The target was a bacterial DUF904 domain-containing protein.

Target sequence: MTADELASVTLEHLRHIRGRVDQIADDVGELKLRMSNVEAGITRIRRDVLQADETDIRQQIMLDKLAARVERIERRLELSDPPH

Starting binder sequence: SLPPDGKLSKKERKARNKRKRKIVAKILKQIKEVKEIADKIQKYKAKKKKLSKKDSKKSTAELAATLLLIIKLWAQFAKKLGQKLSSLAALAAV

A model of the two together, with the target as the first chain:
Amino acid sequence: MTADELASVTLEHLRHIRGRVDQIADDVGELKLRMSNVEAGITRIRRDVLQADETDIRQQIMLDKLAARVERIERRLELSDPPH
Amino acid sequence: SLPPDGKLSKKERKARNKRKRKIVAKILKQIKEVKEIADKIQKYKAKKKKLSKKDSKKSTAELAATLLLIIKLWAQFAKKLGQKLSSLAALAAV
């Protein structure tokens, strides 16, 4: 294989890998937006815990909803690329 | 089913709420860390795009190094996300 042929094959592989990396970066960007929604929910729980004696039942309902949202994010991450 | 409030003493509810506060603070810190890694991935995606416009042996090597760095950051992102789920499970259990 000549030096020019090796460089051409290497560039083709880098273009393919670049495409896969672009998809990963797009998925991570979308997950960042979803994490901001989760952050807002957790901030609400922090406020509610400061008033905890009066609202324990409402706090449990919010925690269940938040856990479900996080599980959806993790399933989406696993479908994109499981790194572990 | 979950026990009603009347089965926990006031002291037990106070301890439960203190534990909830600690877990909530941990989760907020973990979310911040995950978002910072995501920002780094977007930064190196932009660098990758600039490097791919050059056609030299030097820029090709730097492109490959940048791609590997993005993959490493993505693995760290996924690990941090798994740690956050464990923290949320702990919060739900309290």
């Amino acid at each position: 294989m000549t030096a020019d042929e090796l460089a051409s094959v290497t560039l083709e592989h880098l273009r393919h890998i670049r495409g896969r990396v672009d998809q990963i970066a797009d998925d991570v960007g979308e997950l960042k937006l979803r994490m901001s929604n989760v952050e807002a929910g957790i901030t609400r729980i922090r406020r509610d815990v400061l008033q905890a004696d009066e609202t324990d039942i409402r706090q449990q309902i919010m925690l269940d909803k938040l856990a479900a949202r996080v599980e959806r994010i993790e399933r989406r991450l696993e479908l994109s690329d499981p790194p572990h | 089913s979950l026990p009603p409030d009347g089965k926990l003493s006031k002291k037990e509810r106070k301890a439960r709420n203190k534990r909830k506060r600690k877990i909530v603070a941990k989760i907020l810190k973990q979310i911040k860390e995950v978002k910072e890694i995501a920002d780094k991935i977007q930064k190196y995606k932009a660098k990758k795009k600039k490097l791919s416009k050059k056609d030299s042996k030097k820029s090709t090597a730097e492109l490959a190094a940048t791609l590997l760095l993005i993959i490493k950051l993505w693995a760290q992102f996924a690990k941090k996300l798994g740690q956050k789920l464990s923290s949320l499970a702990a919060l739900a259990a309290v």

All structures and binding outcomes described here were computed predictions rather than measurements.

## Variant 1: Asn17→Trp

For Asn17→Trp, in the binder's first helix, predicted binding to the target was lower. The asparagine had rested against target Val49, whereas the variant could not be placed reliably on the target. The large indole may have been hard to accommodate, and the starting design remained the parent sequence.

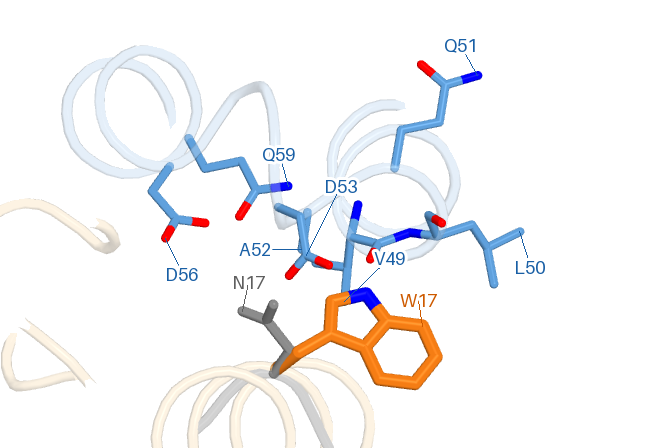
Asn17→Trp overlaid on the parent's pose, with the old side chain in gray, the new one in orange and target residues, including Val49, Asp53 and Asp56, in blue. In every panel, a dashed line is a polar contact in that particular model; a bond that most other predictions lack is treated as absent in the text.

## Variant 2: Asn17→Val

With the parent sequence as the baseline, Asn17→Val lowered predicted affinity and was discarded. No dependable complex emerged to show whether valine kept the contact with target Val49. Since small and large hydrophobic replacements both fared worse, the loss of the polar amide was a likelier explanation than bulk alone.

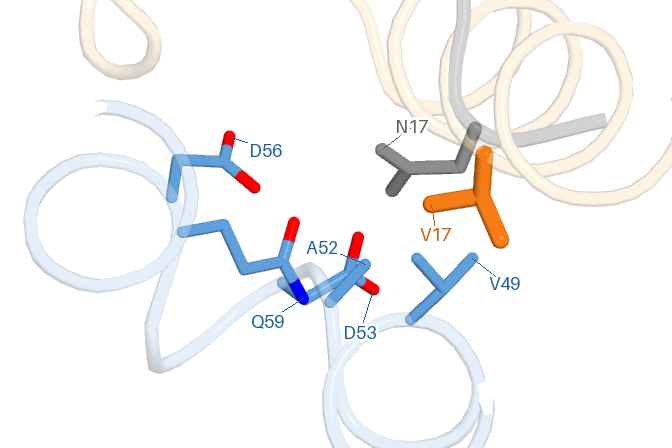
Asn17→Val overlaid on the parent's pose, near target Val49, Ala52 and Asp53.

## Variant 3: Arg21→Gly

With Arg21→Gly, the binder was expected to bind less avidly, and arginine was retained. One turn beyond Asn17, it had also leaned on target Val49. The variant's placement was uncertain, but glycine offers no side chain for packing and tends to destabilize helices, and either effect could have contributed.

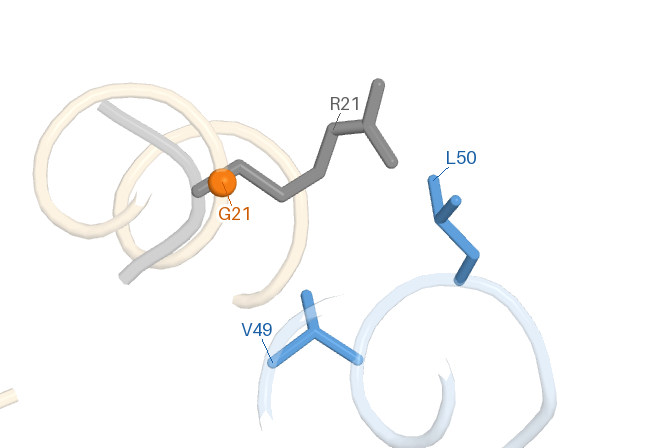
Arg21→Gly beside target Val49 and Leu50.

## Variant 4: Ile27→Met

The binder carrying Ile27→Met was predicted to underperform the parent sequence and was set aside. Ile27, in the first helix, had made a hydrophobic contact with target Ile42. Methionine is also nonpolar, but its longer, more flexible chain may have fitted less snugly, although the modelled complex was too uncertain to confirm this.

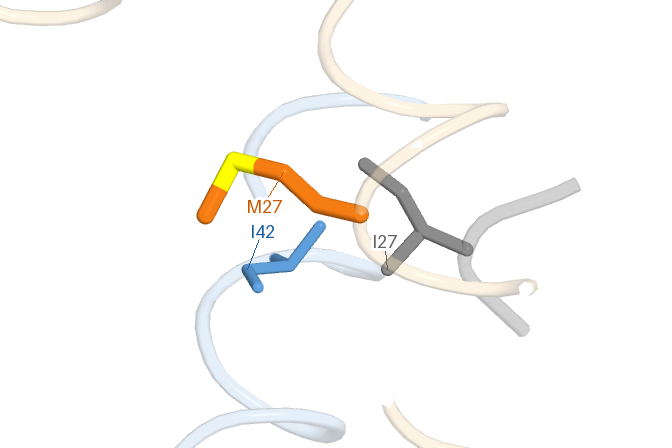
Ile27→Met beside target Ile42.

## Variant 5: Trp74→Ile

For Trp74→Ile, in the binder's second helix, predicted binding was higher. Isoleucine kept the contact that tryptophan had made with target Ile24, while binder Lys45 lost its contact with target Ala25. These changes did not themselves explain the gain, though a compact aliphatic group may have sat more easily between the helices than a broad indole. This variant became the parent sequence.

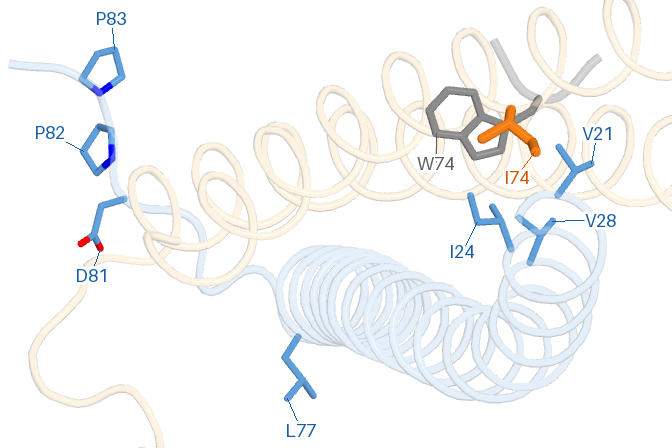
Trp74→Ile with target residues including Val21, Ile24 and Val28.

## Variant 6: Asp39→Tyr

Relative to the new parent sequence, Asp39→Tyr lowered predicted affinity sharply. The aspartate, in the first helix, had formed a salt bridge with target Lys32, and its replacement left no well-defined binding arrangement. A neutral, bulky tyrosine cannot supply that charge pairing, which plausibly accounted for the loss. Asp39 was kept.

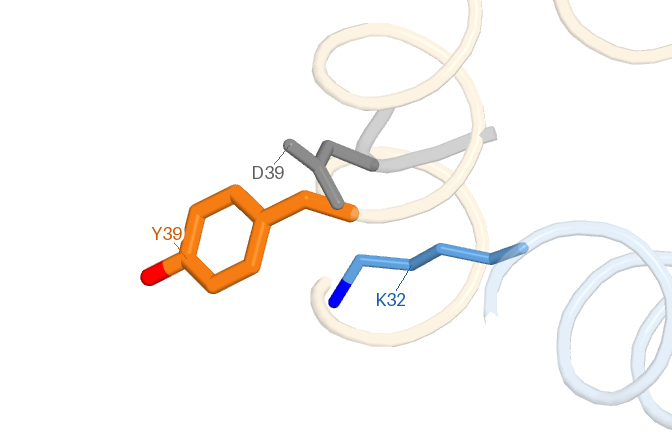
Asp39→Tyr opposite target Lys32.

## Variant 7: Ile70→Leu

With Ile70→Leu, in the second helix, the binder was predicted to hold the target less avidly. Both isomers touched target Val21. Elsewhere, binder Lys45 regained its contact with target Ala25, but binder Arg13 lost a salt bridge to target Asp56. The altered branching may have shifted how the binder lay along the target, and the substitution was not adopted.

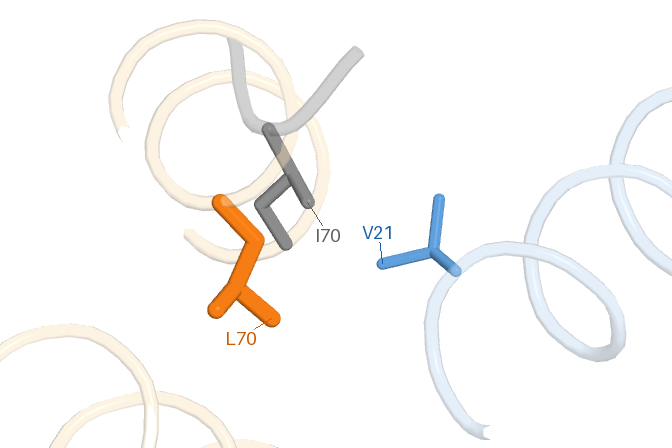
Ile70→Leu against target Val21.

## Variant 8: Ile70→Thr

When Ile70→Thr was assessed, the binder fell far below the parent sequence in predicted binding and was rejected. Its position on the target could not be established. Threonine shares the β-branching of isoleucine but is smaller and carries a hydroxyl group, probably a poor match for the nonpolar side chain of target Val21.

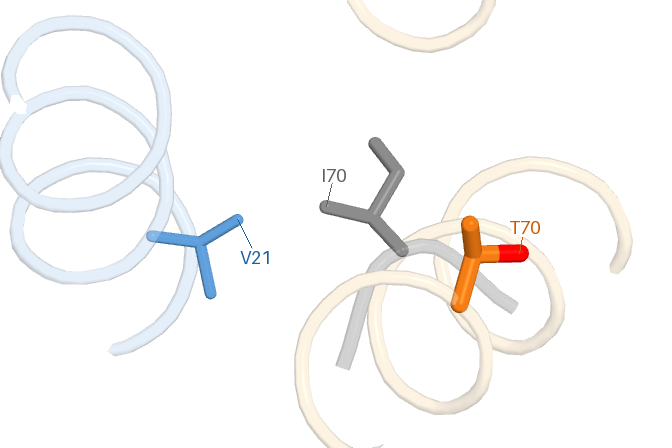
Ile70→Thr superimposed on the parent's pose beside target Val21.

## Variant 9: Ile70→Tyr

For Ile70→Tyr, computed binding was much lower, and no trustworthy complex was obtained. The phenol ring may have been too large for the space beside target Val21. Taken together, the leucine, threonine and tyrosine results suggested that this site favored the shape of isoleucine as well as its hydrophobicity. Ile70 stayed in place.

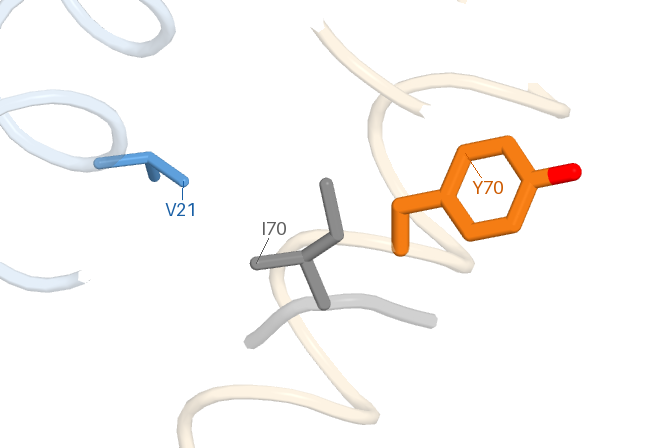
Ile70→Tyr superimposed on the parent's pose beside target Val21.

## Variant 10: Ile41→Val and Leu67→Phe

Against the parent sequence, Ile41→Val and Leu67→Phe together greatly reduced predicted affinity, and the pair was dropped. In the first helix, Ile41 had contacted target Ala25 and Val28; in the second, Leu67 had contacted target Arg18 and Val21. One substitution trimmed a side chain and the other introduced a rigid ring. The variant had no reliable binding geometry, and their effects could not be separated.

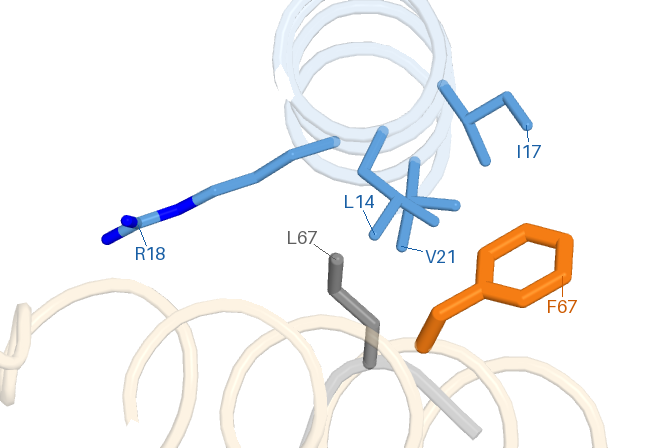
Leu67→Phe among target Leu14, Ile17, Arg18 and Val21.

## Variant 11: Lys35→His

With Lys35→His, the binder was expected to bind far less avidly, so lysine was retained. This first-helix residue had lain against target Lys32, hydrogen-bonded to target Ser36 and formed a salt bridge with target Glu39. Histidine is shorter and mostly uncharged at neutral pH, and probably could not fill these roles, although its own contacts remained unresolved.

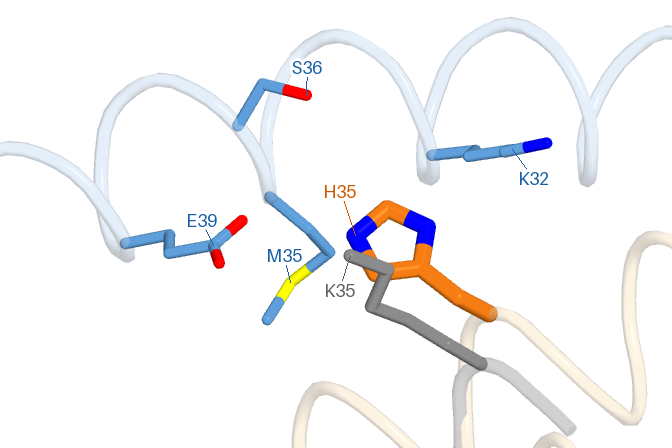
Lys35→His near target Lys32, Met35, Ser36 and Glu39.

## Variant 12: Val24→Ala

The Val24→Ala binder was predicted to underperform the parent sequence by a wide margin and was not kept. From the first helix, valine had nestled against target Ile42 and Arg46. The variant could not be positioned with confidence, but the methyl group of alanine was probably too small to cover that surface.

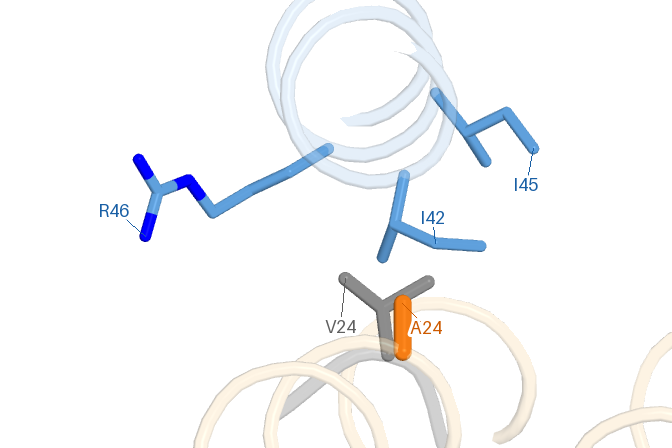
Val24→Ala overlaid on the parent's pose, near target Ile42, Ile45 and Arg46.

## Variant 13: Phe77→Arg

For Phe77→Arg, in the second helix, predicted binding was far lower. The phenyl ring had covered target Val28 and Leu31, and no credible arrangement was found with arginine in its place. Burying a charged group against these nonpolar residues would probably have been costly. The parent sequence was unchanged.

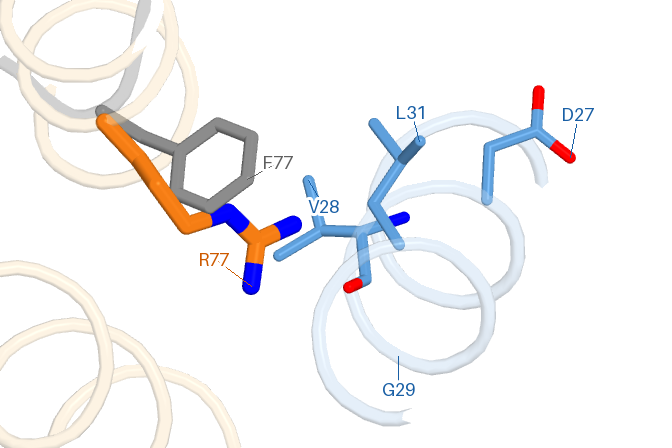
Phe77→Arg overlaid on the parent's pose, near target Val28 and Leu31.

## Variant 14: Lys20→Val

Compared with the parent sequence, Lys20→Val lowered modelled affinity steeply and was discarded. Lys20, in the first helix, had lain against target Val49, a reminder that the long hydrocarbon portion of lysine can serve in packing. The variant's contacts could not be determined, but valine's shorter reach, weaker helix preference or lack of charge might have been responsible.

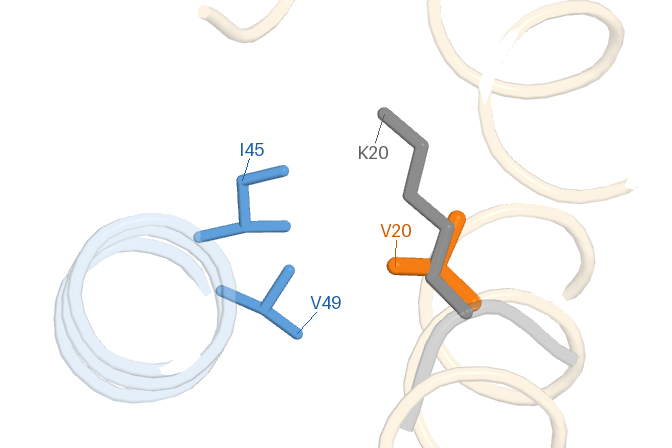
Lys20→Val near target Ile45 and Val49.

## Variant 15: Lys48→Ala

With Lys48→Ala, late in the first helix, the binder was predicted to bind far more avidly. Alanine preserved the contact with target Arg18 but gave up the salt bridge to target Asp22. Meanwhile, binder Lys45 came to rest against target Asp22 and Ala25, and a backbone hydrogen bond linked binder Ser52 with target Arg15.

Removing a long, positive side chain beside the positive Arg18 may have relieved crowding and repulsion, letting this end of the helix settle closer. The benefit evidently outweighed the lost salt bridge, and this variant became the parent sequence.

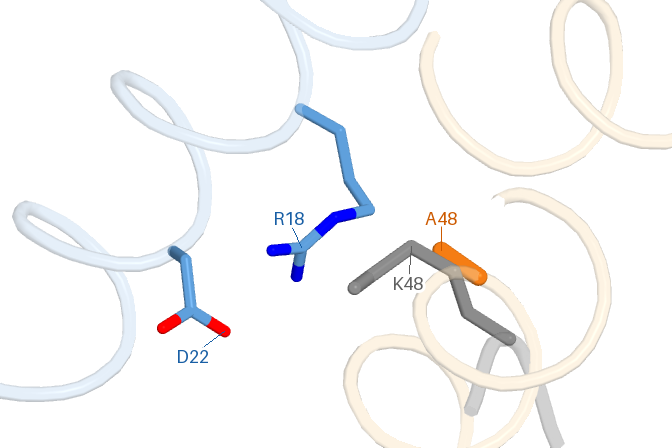
Lys48→Ala beside target Arg18 and Asp22.

## Variant 16: Arg13→Gly and Phe77→Val

Assessed together, Arg13→Gly and Phe77→Val gave a binder predicted to underperform the parent sequence, and neither was carried forward. Early in the first helix, glycine lost the salt bridge to target Asp56 and made no lasting contact. In the second, valine only grazed target Leu31, where phenylalanine had covered both Val28 and Leu31.

Binder Leu81 gained a contact with target Leu31, but binder Lys10, Asn17 and Val24 lost theirs with target Gln60, Val49 and Ile42, respectively. Either a loosened first helix or thinner hydrophobic packing could have explained the decline.

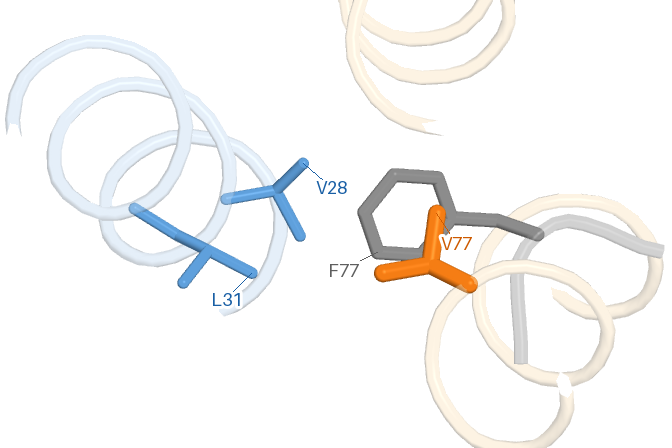
Phe77→Val beside target Val28 and Leu31.

## Variant 17: Ile41→Val and Lys84→Leu

For Ile41→Val combined with Lys84→Leu, predicted binding was higher, and the variant became the parent sequence. Val41 maintained the contacts with target Ala25 and Val28. In the second helix, Leu84 only brushed target Met35, against which lysine had packed. New packing appeared elsewhere, between binder Lys35, Asp39 and Leu88 and target Met35, Lys32 and Ile42, respectively.

The gain may have reflected a subtle resettling of both helices, and neither substitution could be credited alone. The tolerance of Val41 here cast suspicion on Leu67→Phe in variant 10, although the sequence backgrounds differed.

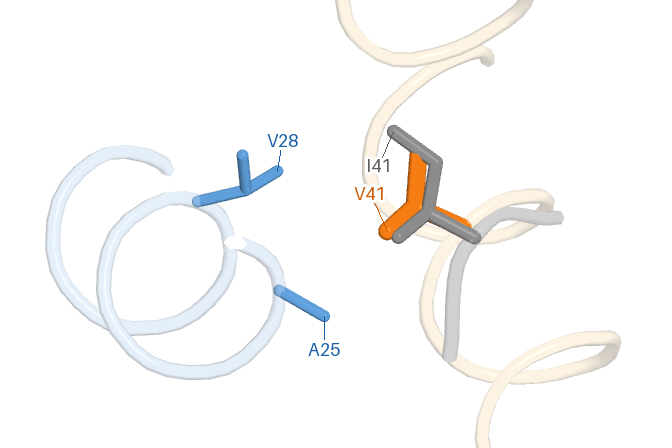
Ile41→Val against target Ala25 and Val28.

## Variant 18: Lys10→Asn

With the parent sequence as the baseline, Lys10→Asn left predicted affinity about the same and was not adopted. Near the start of the first helix, lysine had touched and hydrogen-bonded to target Gln60, whereas the shorter asparagine made no persistent contact. Binder Asn17 also lost its packing against target Val49. These peripheral interactions apparently contributed little.

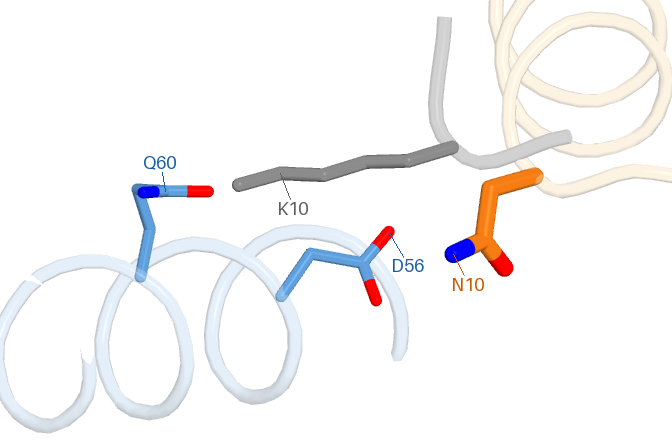
Lys10→Asn near target Asp56 and Gln60.

## The final design and the target's preferences

The best design was variant 17, which carried Ile41→Val, Lys48→Ala, Trp74→Ile and Lys84→Leu. Its interface was modelled with confidence, and its predicted binding far exceeded that of the starting design.

Final binder sequence: SLPPDGKLSKKERKARNKRKRKIVAKILKQIKEVKEIADKVQKYKAKAKKLSKKDSKKSTAELAATLLLIIKLIAQFAKKLGQLLSSLAALAAV

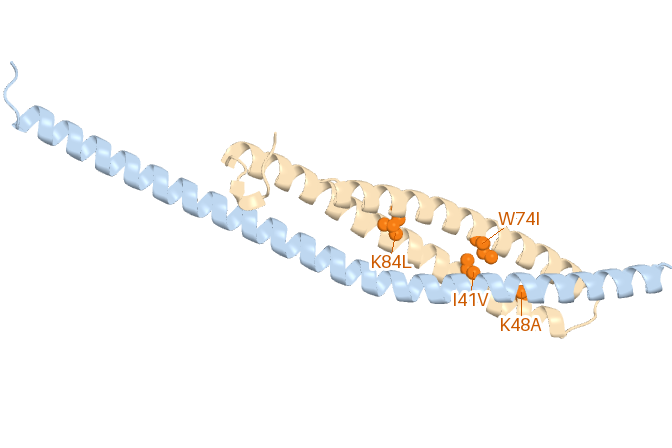
The whole final complex, with the target in pale blue, the binder in pale orange and the side chains that differ from the start as orange spheres.

The predictions favored a pair of binder helices presenting closely fitted nonpolar side chains along the helical target. On the first, Val24, Ile27 and Leu28 gathered around target Ile42, with Ile31 against target Val38 and Val41 against target Ala25 and Val28. On the second, Leu67, Ile70 and Ile71 met target Val21, and Phe77 covered target Val28 and Leu31. Isoleucine was preferred to every alternative tried at position 70 and to tryptophan at position 74, while leucine at position 84 was favored in combination with Val41.

Among the binder's polar positions, the predictions favored Lys35 and Asp39 opposite target Glu39 and Lys32, along with Asn17 and the long side chains of Lys20 and Arg21 around target Val49. Position 10 tolerated asparagine, and position 48, beside target Arg18, did much better with a small, neutral residue. The changes to avoid, on this computed evidence, were breaking the central charge pairs, shrinking Val24, placing glycine or hydrophobic residues around target Val49, and introducing polar or charged groups at positions 70 and 77.